# Reading a minibinder's interface with FliW

The starting design is a 67-residue minibinder that rests mainly by its third helix against the bacterial flagellar assembly factor FliW.

Target sequence: MIKVKTTRFGEIDIDEKDVITLPAGIIGFPELKQYVLLDHDQDSPFKWLQALEDGAIAFVLINPLLFKPDYLVEVNEGEVGDLEIENEEDAVVSVIITMPSDPQKMTANLKAPVIFNLKNHKGRQIILNSSEYTTRHNIMEEMRKYTAQPKTGELDATIEQAKEETQEKKTSVGKSKVEKKG

Starting design: NFPGGLLFGSLVQPAMLLKEVMKMNKGKNKEIDRLYEQYKKSKDPKEKKELHKKIVPMFLKDWLKNQ

Folding the sequences together gives this model.
């Protein structure tokens, strides 16, 4: 058992078998290499990736398929070879969330997912080469693409699509509805 | 809160995601329950894929509204 003093959860006891190793760390924190996954709340889709080496550092993770069902991680052997993934079913893909006080402004880093190997408890944050993803995808806008009916009595969507061309084209449909209320 | 409640097994494969959504939903959203019954009864892989794509984001939107 490892005892870790954390800012958010107080002192916690960690089973050594549950320790996750990220040899390259997280972007901005390359020195922090040992982590544990904690429940955010019971029945919550969010998890905390809590650093063991610095109890003040934790990241909020979510499975990106919860809000973007067509999310795709394409990686080569050089990017994930040290994870030693033998079967795709052993890999778990998560993304880091920025959670401001207003949940409507919550964003996900779809450009730099964190990939875990379930068999050996190794993880790695990688940077995807695709131009489709950014570090600040608005989660609410992504969800609107799949759950809302496109209702429009008027069409002036072009402005928002031009501003957010590197985001999602479907996000422009949702924003068009907002802008047309004017 | 204690560590180890949700480990690697809880960061699920895409194929297991829908089951985790239904566990978290716990009957709270009846439209999700209804769509899931359609999902279980469907024999059409395309229909199952579309229902999966609909149910999962609907759960997250509903969860966020109830916080």
């Amino acid at each position: 058992m490892i005892k870790v003093k954390t800012t958010r959860f107080g002192e916690i006891d960690i089973d050594e078998k549950d320790v996750i190793t990220l040899p390259a760390g997280i972007i901005g924190f390359p020195e922090l290499k040992q982590y544990v996954l904690l429940d955010h709340d019971q029945d919550s889709p969010f998890k905390w990736l809590q650093a063991l080496e610095d109890g003040a550092i934790a990241f909020v993770l979510i499975n990106p398929l919860l809000f973007k069902p067509d999310y795709l991680v394409e990686v080569n052997e050089g990017e994930v070879g040290d994870l030693e993934i033998e079967n795709e079913e052993d890999a778990v893909v998560s993304v880091i969330i920025t959670m401001p006080s207003d949940p409507q402004k919550m964003t996900a880093n779809l450009k730099a997912p964190v990939i875990f190997n379930l068999k050996n408890h190794k993880g790695r944050q990688i940077i995807l080469n695709s131009s489709e993803y950014t570090t600040r995808h608005n989660i609410m806008e992504e969800m609107r693409k799949y759950t809302a009916q496109p209702k429009t009595g008027e069409l002036d969507a072009t402005i928002e699509q031009a501003k957010e061309e590197t985001q999602e084209k479907k996000t422009s449909v949702g924003k068009s509805k907002v802008e047309k209320k004017g | 809160n204690f560590p180890g409640g949700l480990l690697f097994g809880s960061l699920v494969q895409p194929a297991m995601l829908l089951k985790e959504v239904m566990k978290m939903n716990k009957g709270k959203n009846k439209e999700i329950d209804r769509l899931y019954e359609q999902y279980k009864k469907s024999k059409d892989p395309k229909e199952k894929k579309e229902l999966h794509k609909k149910i999962v984001p609907m759960f997250l939107k509903d969860w966020l509204k109830n916080q």

Along binder helix 3, V56, L60 and L64 meet a nonpolar surface that includes target F46, I62, L66 and M143, while binder W63 lies against the target loop from D43 to F46. The binder's L17 and M24, in helix 1, and K26, in a loop, add further contacts.

All structures and binding outcomes here are computed predictions, with no experimental measurements behind them. Each step makes one or more swaps in the baseline, the best binder so far.

## Helix 3 and the nonpolar surface

What happens with M58G/L60A, both in helix 3?

Prediction: The pair is computed to be unfavorable, and no reliable pose emerges. M58 has no lasting contact, but L60 sits against target I62, L66 and M143. Alanine probably underfills that site, while glycine may loosen the helix.

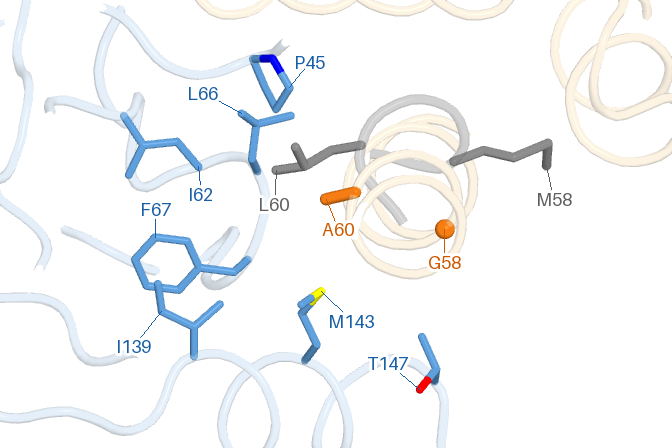
M58G/L60A near target I62, L66 and M143, with old side chains gray, new ones orange and target residues blue. In every panel, a dashed line is a polar contact in that particular model; only those that persist from model to model count as bonds in the text.

How does L11R/Q13E/L60R compare with the start?

Prediction: Predicted binding is reduced, and the binder's placement becomes uncertain. L11 and Q13 have no steady partners in the baseline, so the likeliest cause is the charged arginine in L60's nonpolar site, though this step does not isolate it.

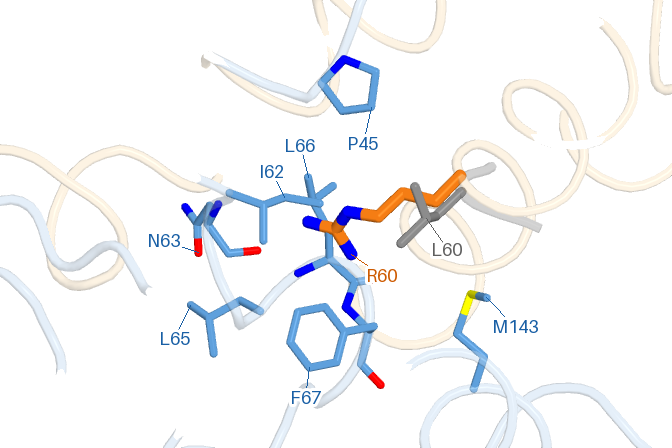
L60R, overlaid on the earlier pose, near target I62, L66 and M143.

What does M58Q do alone?

Prediction: Predicted binding is unchanged, so the start remains the baseline. The pose moves, but neither methionine nor glutamine engages FliW consistently, which may be why a polar side chain is tolerated here.

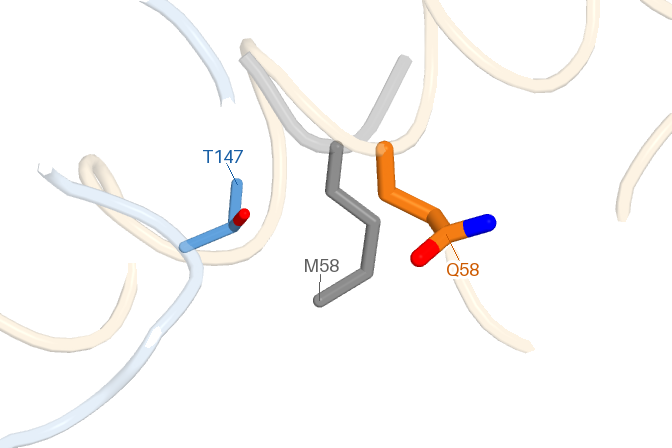
M58Q with target T147.

## The strand and the helix faces

What follows from F8Y/F59I, in the strand and helix 3?

Prediction: The calculation is neutral, and neither swap is kept. In a shifted pose, the previously unengaged position 8 forms a backbone hydrogen bond with target V73 and lies against V73 and V75. Position 59 gives up target P45 and only grazes L66, while binder M24 and L64 lose some packing. Gains and losses may cancel.

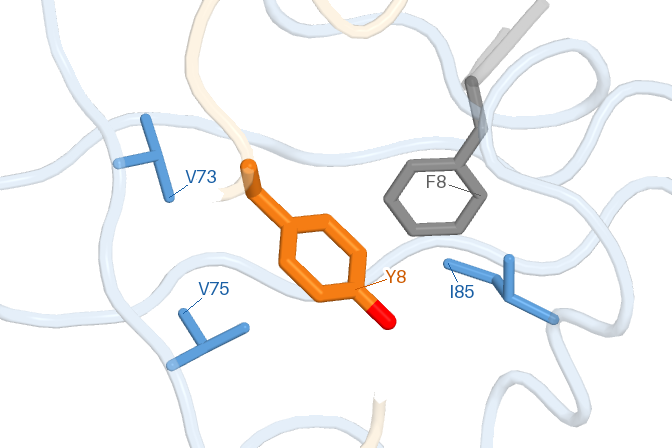
F8Y near target V73, V75 and I85, with the old binder overlaid on the new pose.

How does L17T/M24H/W63T fare across helices 1 and 3?

Prediction: It is expected to hurt badly, with no dependable pose. In the baseline, L17 touches target L65, M24 meets target D43 and P45, and W63 covers target S44 to F46 while hydrogen-bonding to the D43 backbone. Smaller or more polar replacements plausibly weaken these supports together.

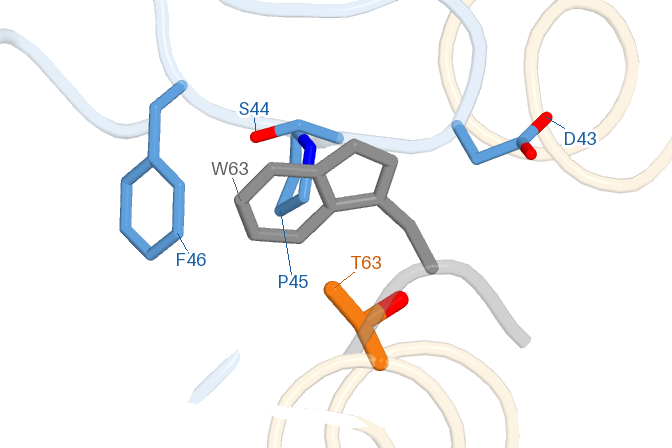
W63T beside target D43, S44, P45 and F46.

What about P3S/L17F/L60V, spanning the opening loop and helices 1 and 3?

Prediction: The calculation strongly disfavors it and cannot settle the pose. P3 has no regular partner. Valine may fall short of target I62, L66 and M143, which L60 reaches, and phenylalanine may fit differently against target L65. These effects cannot be separated.

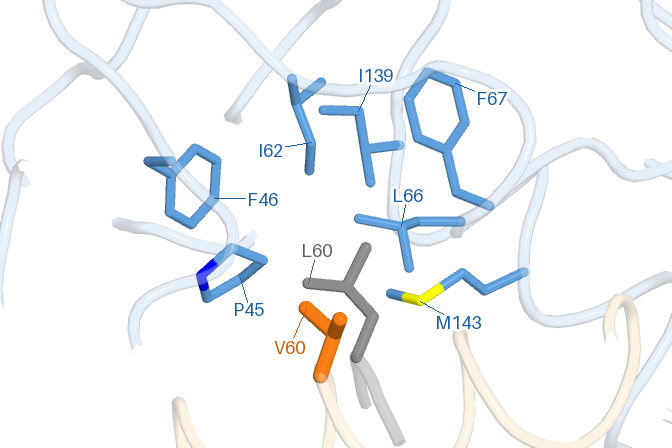
L60V, overlaid on the earlier pose, near target I62, L66 and M143.

What is the effect of K53E/P57E in helix 3?

Prediction: Predicted binding is greatly reduced, leaving no trustworthy placement. K53 originally brushes target Y146, and P57 rests on target Y146 and T147. A charged glutamate may be a poor substitute for proline's compact nonpolar ring, and the charge reversal at 53 could also matter.

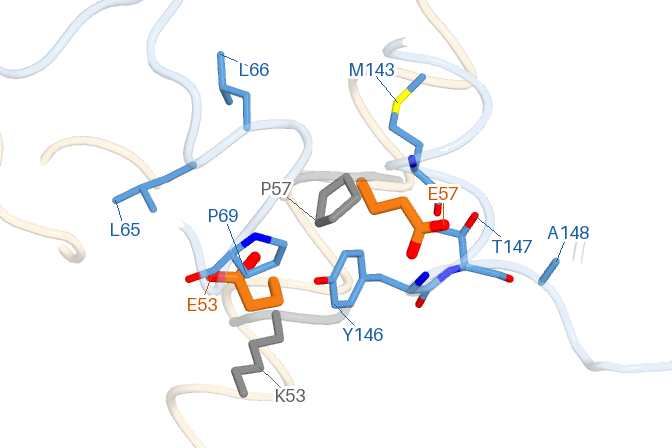
K53E/P57E, overlaid on the earlier pose, near target P69, Y146 and T147.

How does helix 1 respond to L11A/V21Y?

Prediction: This pair is computed to be highly unfavorable, and its pose is unresolved. L11 has no stable contact and V21 only skims target L66, so the old contacts explain little. Tyrosine may simply be too bulky there.

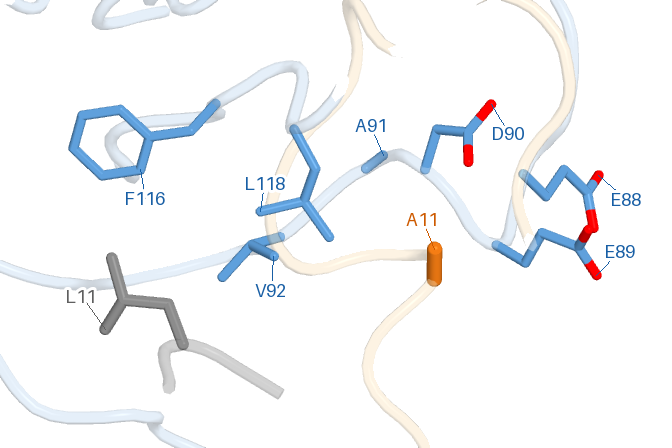
L11A, overlaid on the earlier pose, near target E88, E89 and V92.

What comes of V12T/V56T, in helices 1 and 3?

Prediction: Predicted binding is greatly improved, and this becomes the baseline. T56 keeps valine's contact with target L66 and adds a hydrogen bond to the target L65 backbone. As the pose adjusts, the previously unengaged position 12 brushes target L65, and binder L17 gains target N63. Threonine offers a hydroxyl in a valine-like shape, a plausible advantage at 56, although the swaps share the credit.

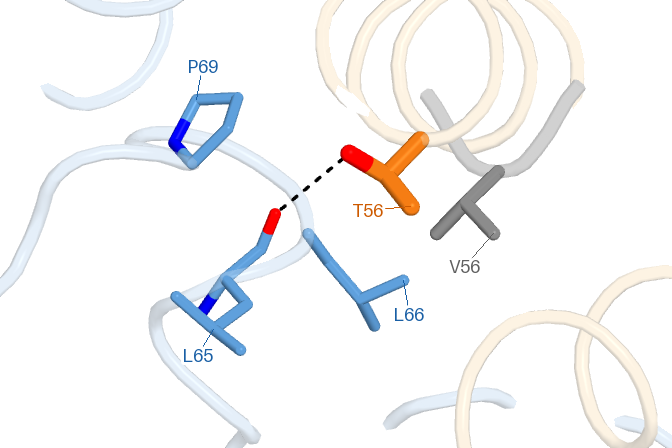
V56T beside target L65, L66 and P69.

Where does L11W/T56I lead from there?

Prediction: The swaps are expected to hurt substantially and are dropped. Isoleucine still meets target L66, but its side chain cannot hydrogen-bond to L65. Position 11, which touches target E88 in the current baseline, loses that contact as tryptophan. The pose moves and binder K53 leaves target P69, so the missing hydroxyl may be only part of the cost.

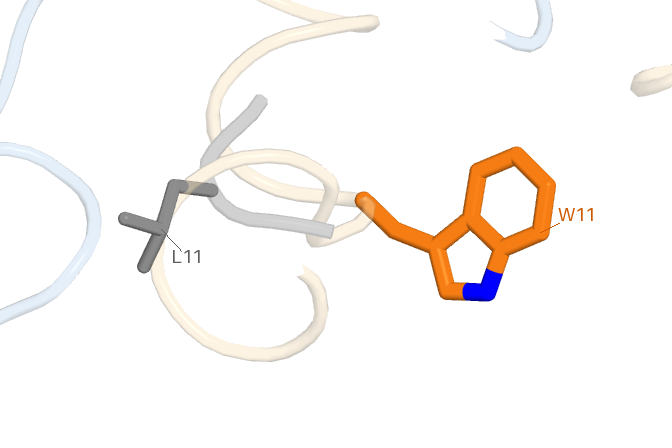
L11W, with the old binder overlaid on the new pose and no target residue near enough to draw.

## Around FliW's loops

What does K49R/H52F/W63Y do to helix 3?

Prediction: The calculation favors it, and all three swaps carry forward. Position 49 stays disengaged, but F52 settles against target L65 and P69, where histidine has no steady contact. Y63 retains tryptophan's packing on target S44 to F46, with its hydrogen bond going to S44 in place of the D43 backbone. In the shifted pose, binder L7 gains target E74 and binder T12 gains target E88. The added nonpolar contact at 52 may contribute, but it is not tested alone.

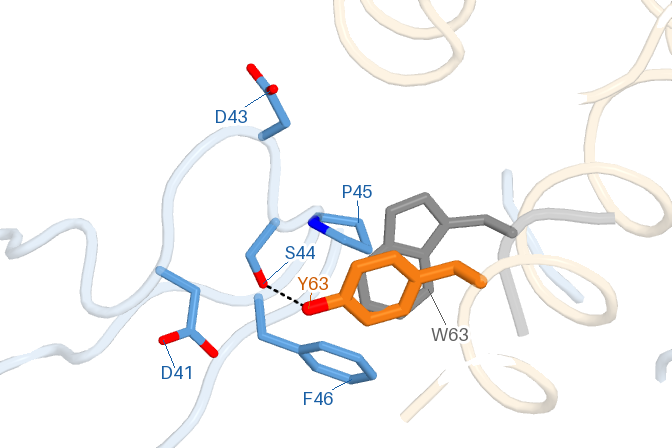
W63Y beside target D43, S44, P45 and F46.

How does P14Q, in helix 1, turn out?

Prediction: It is expected to help and joins the baseline. Proline has no steady partner, and glutamine only grazes target P69. Elsewhere, binder F2 gains target I85 and E86, binder L6 gains target V75, and binder F8 loses target V75 and I85. The benefit may be indirect, with proline's removal letting the helix and nearby strand resettle.

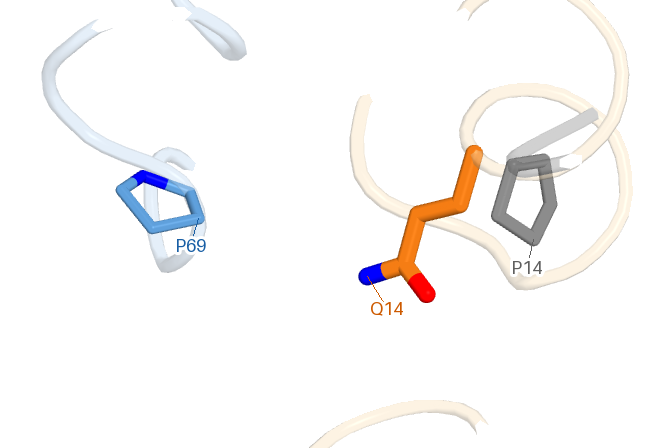
P14Q near target P69.

What results from L17F/L64E, in helices 1 and 3?

Prediction: Predicted binding is reduced. F17 keeps leucine's partners, target N63, L65 and L66, whereas E64 retains target M140 but loses F46 and M106. Binder K61 gains target M143, yet binder F2, F8 and L60 lose some packing. A carboxylate in nonpolar surroundings seems the likelier problem.

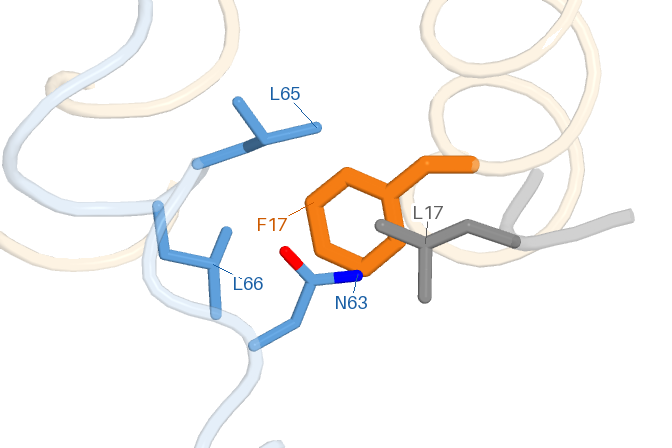
L17F against target N63, L65 and L66.

How about S10A/Y63W/L64S, in a loop and helix 3?

Prediction: The combination is computed to be unfavorable. A10 loses serine's hydrogen bond to target E88, although binder T12 picks one up. W63 recovers its earlier bond to the target D43 backbone, while S64 gives up target F46, M106 and M140. Losing leucine's bulk probably matters, consistent with the previous step.

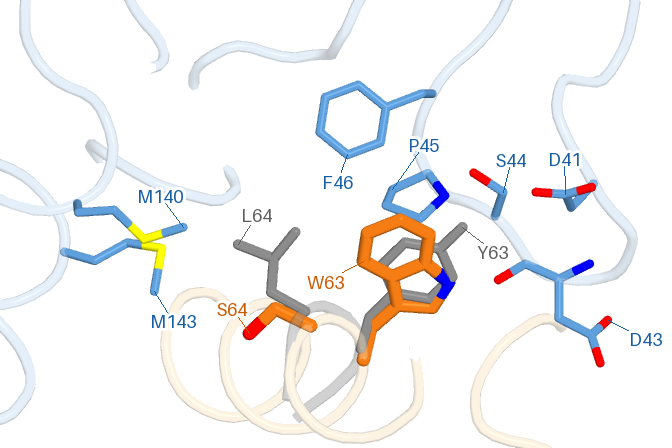
Y63W/L64S near target D43, F46 and M140.

What does Q14D/M24F bring to helix 1?

Prediction: It is disfavored by the calculation. D14 loses the light touch on target P69, and F24 keeps target D43 but exchanges P45 for S44. Binder R49 and F59 gain contacts, while binder L6 and K26 lose packing on target I85 and D43, respectively. These mixed changes point to no clear cause.

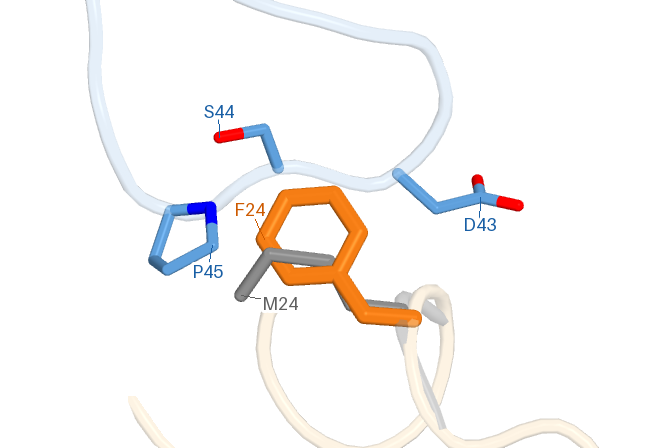
M24F near target D43, S44 and P45, with the old binder overlaid on the new pose.

## The strand and the aromatics of helix 3

What is the outcome of L7P/F52Q/Y63F?

Prediction: These swaps are expected to hurt. P7 loses leucine's packing on target L72 and E74, Q52 only skims target L65 and P69, and F63 loses the hydrogen bond to target S44. Proline may distort the strand, and glutamine lacks phenylalanine's broad nonpolar face.

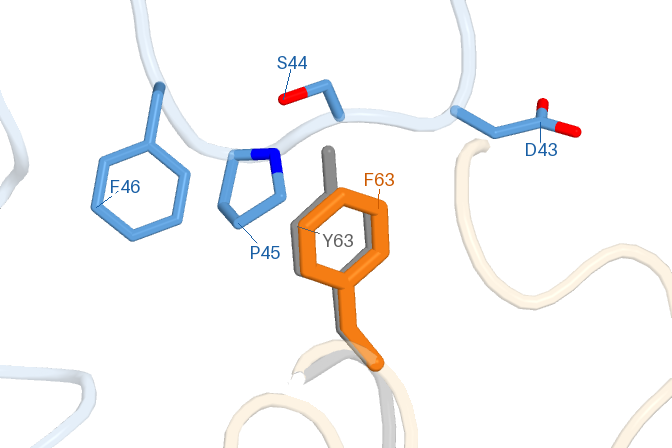
Y63F near target S44, P45 and F46, with the old binder overlaid on the new pose.

And Y63F by itself?

Prediction: Predicted binding is essentially unchanged, and Y63 stays. The ring still covers target S44, P45 and F46 without the hydrogen bond. The hydroxyl therefore appears dispensable, which suggests that the previous loss comes from L7P, F52Q or both.

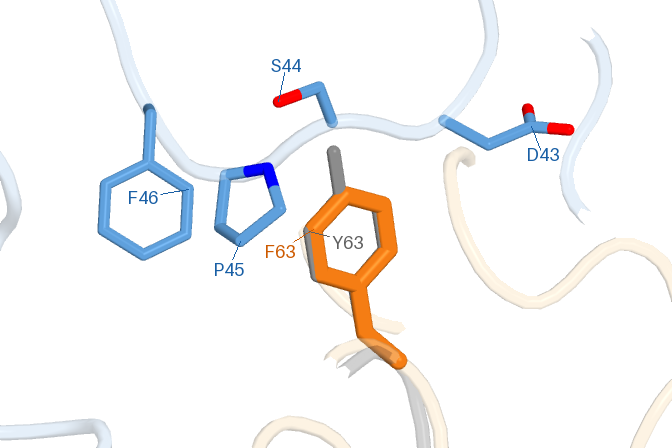
Y63F beside target D43 to F46, with the old binder overlaid on the new pose.

What does L7K do in the strand?

Prediction: The swap is computed to be neutral, so L7 remains. Lysine gives up target L72 but stays against E74 and forms a salt bridge with it. The charge pair may offset the lost nonpolar contact.

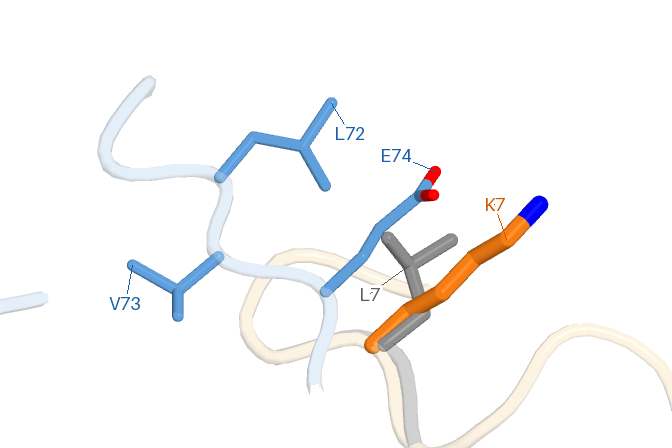
L7K near target L72, V73 and E74, with the old binder overlaid on the new pose.

## The whole interface

The best design carries V12T/P14Q/K49R/H52F/V56T/W63Y. Its predicted binding is greatly improved over the start, and its interface is modelled with confidence.

Final design: NFPGGLLFGSLTQQAMLLKEVMKMNKGKNKEIDRLYEQYKKSKDPKEKRELFKKITPMFLKDYLKNQ

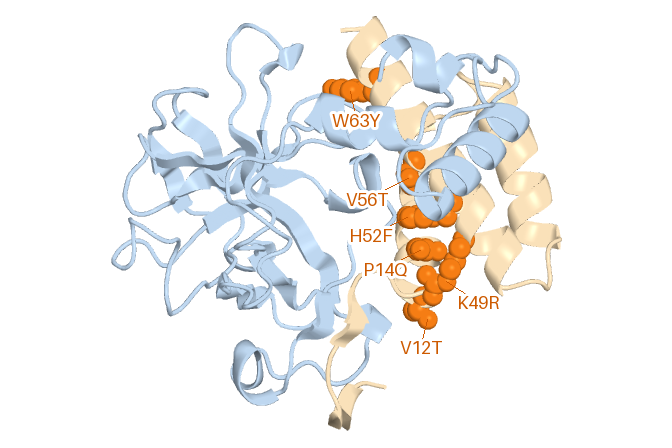
The final complex, with FliW pale blue, the binder pale orange and side chains that differ from the start as orange spheres.

The predictions favor a nonpolar face on binder helix 3, with L60 and L64 covering the surface around target F46, L66, M140 and M143. Every variant with a smaller or charged residue at either position fares worse, though each also carries other swaps. Nearby, the favored designs have F52 against target L65 and P69, T56 bonded to the target L65 backbone, and compact P57 against target Y146. Binder position 63 appears to need an aromatic ring over target S44 to F46 more than a hydrogen bond.

The binder's strand extends the interface, with L6 and F8 pairing through their backbones with target V75 and V73, while binder S10 and Q13 hydrogen-bond around target E88. Binder position 7 accepts leucine or lysine, and glutamine is favored over proline at 14. The calculations argue against combinations that put proline in the strand, bulk at 21 or glutamates at 53 and 57, or that strip away the hydroxyl at 56 or the nonpolar bulk of helix 3.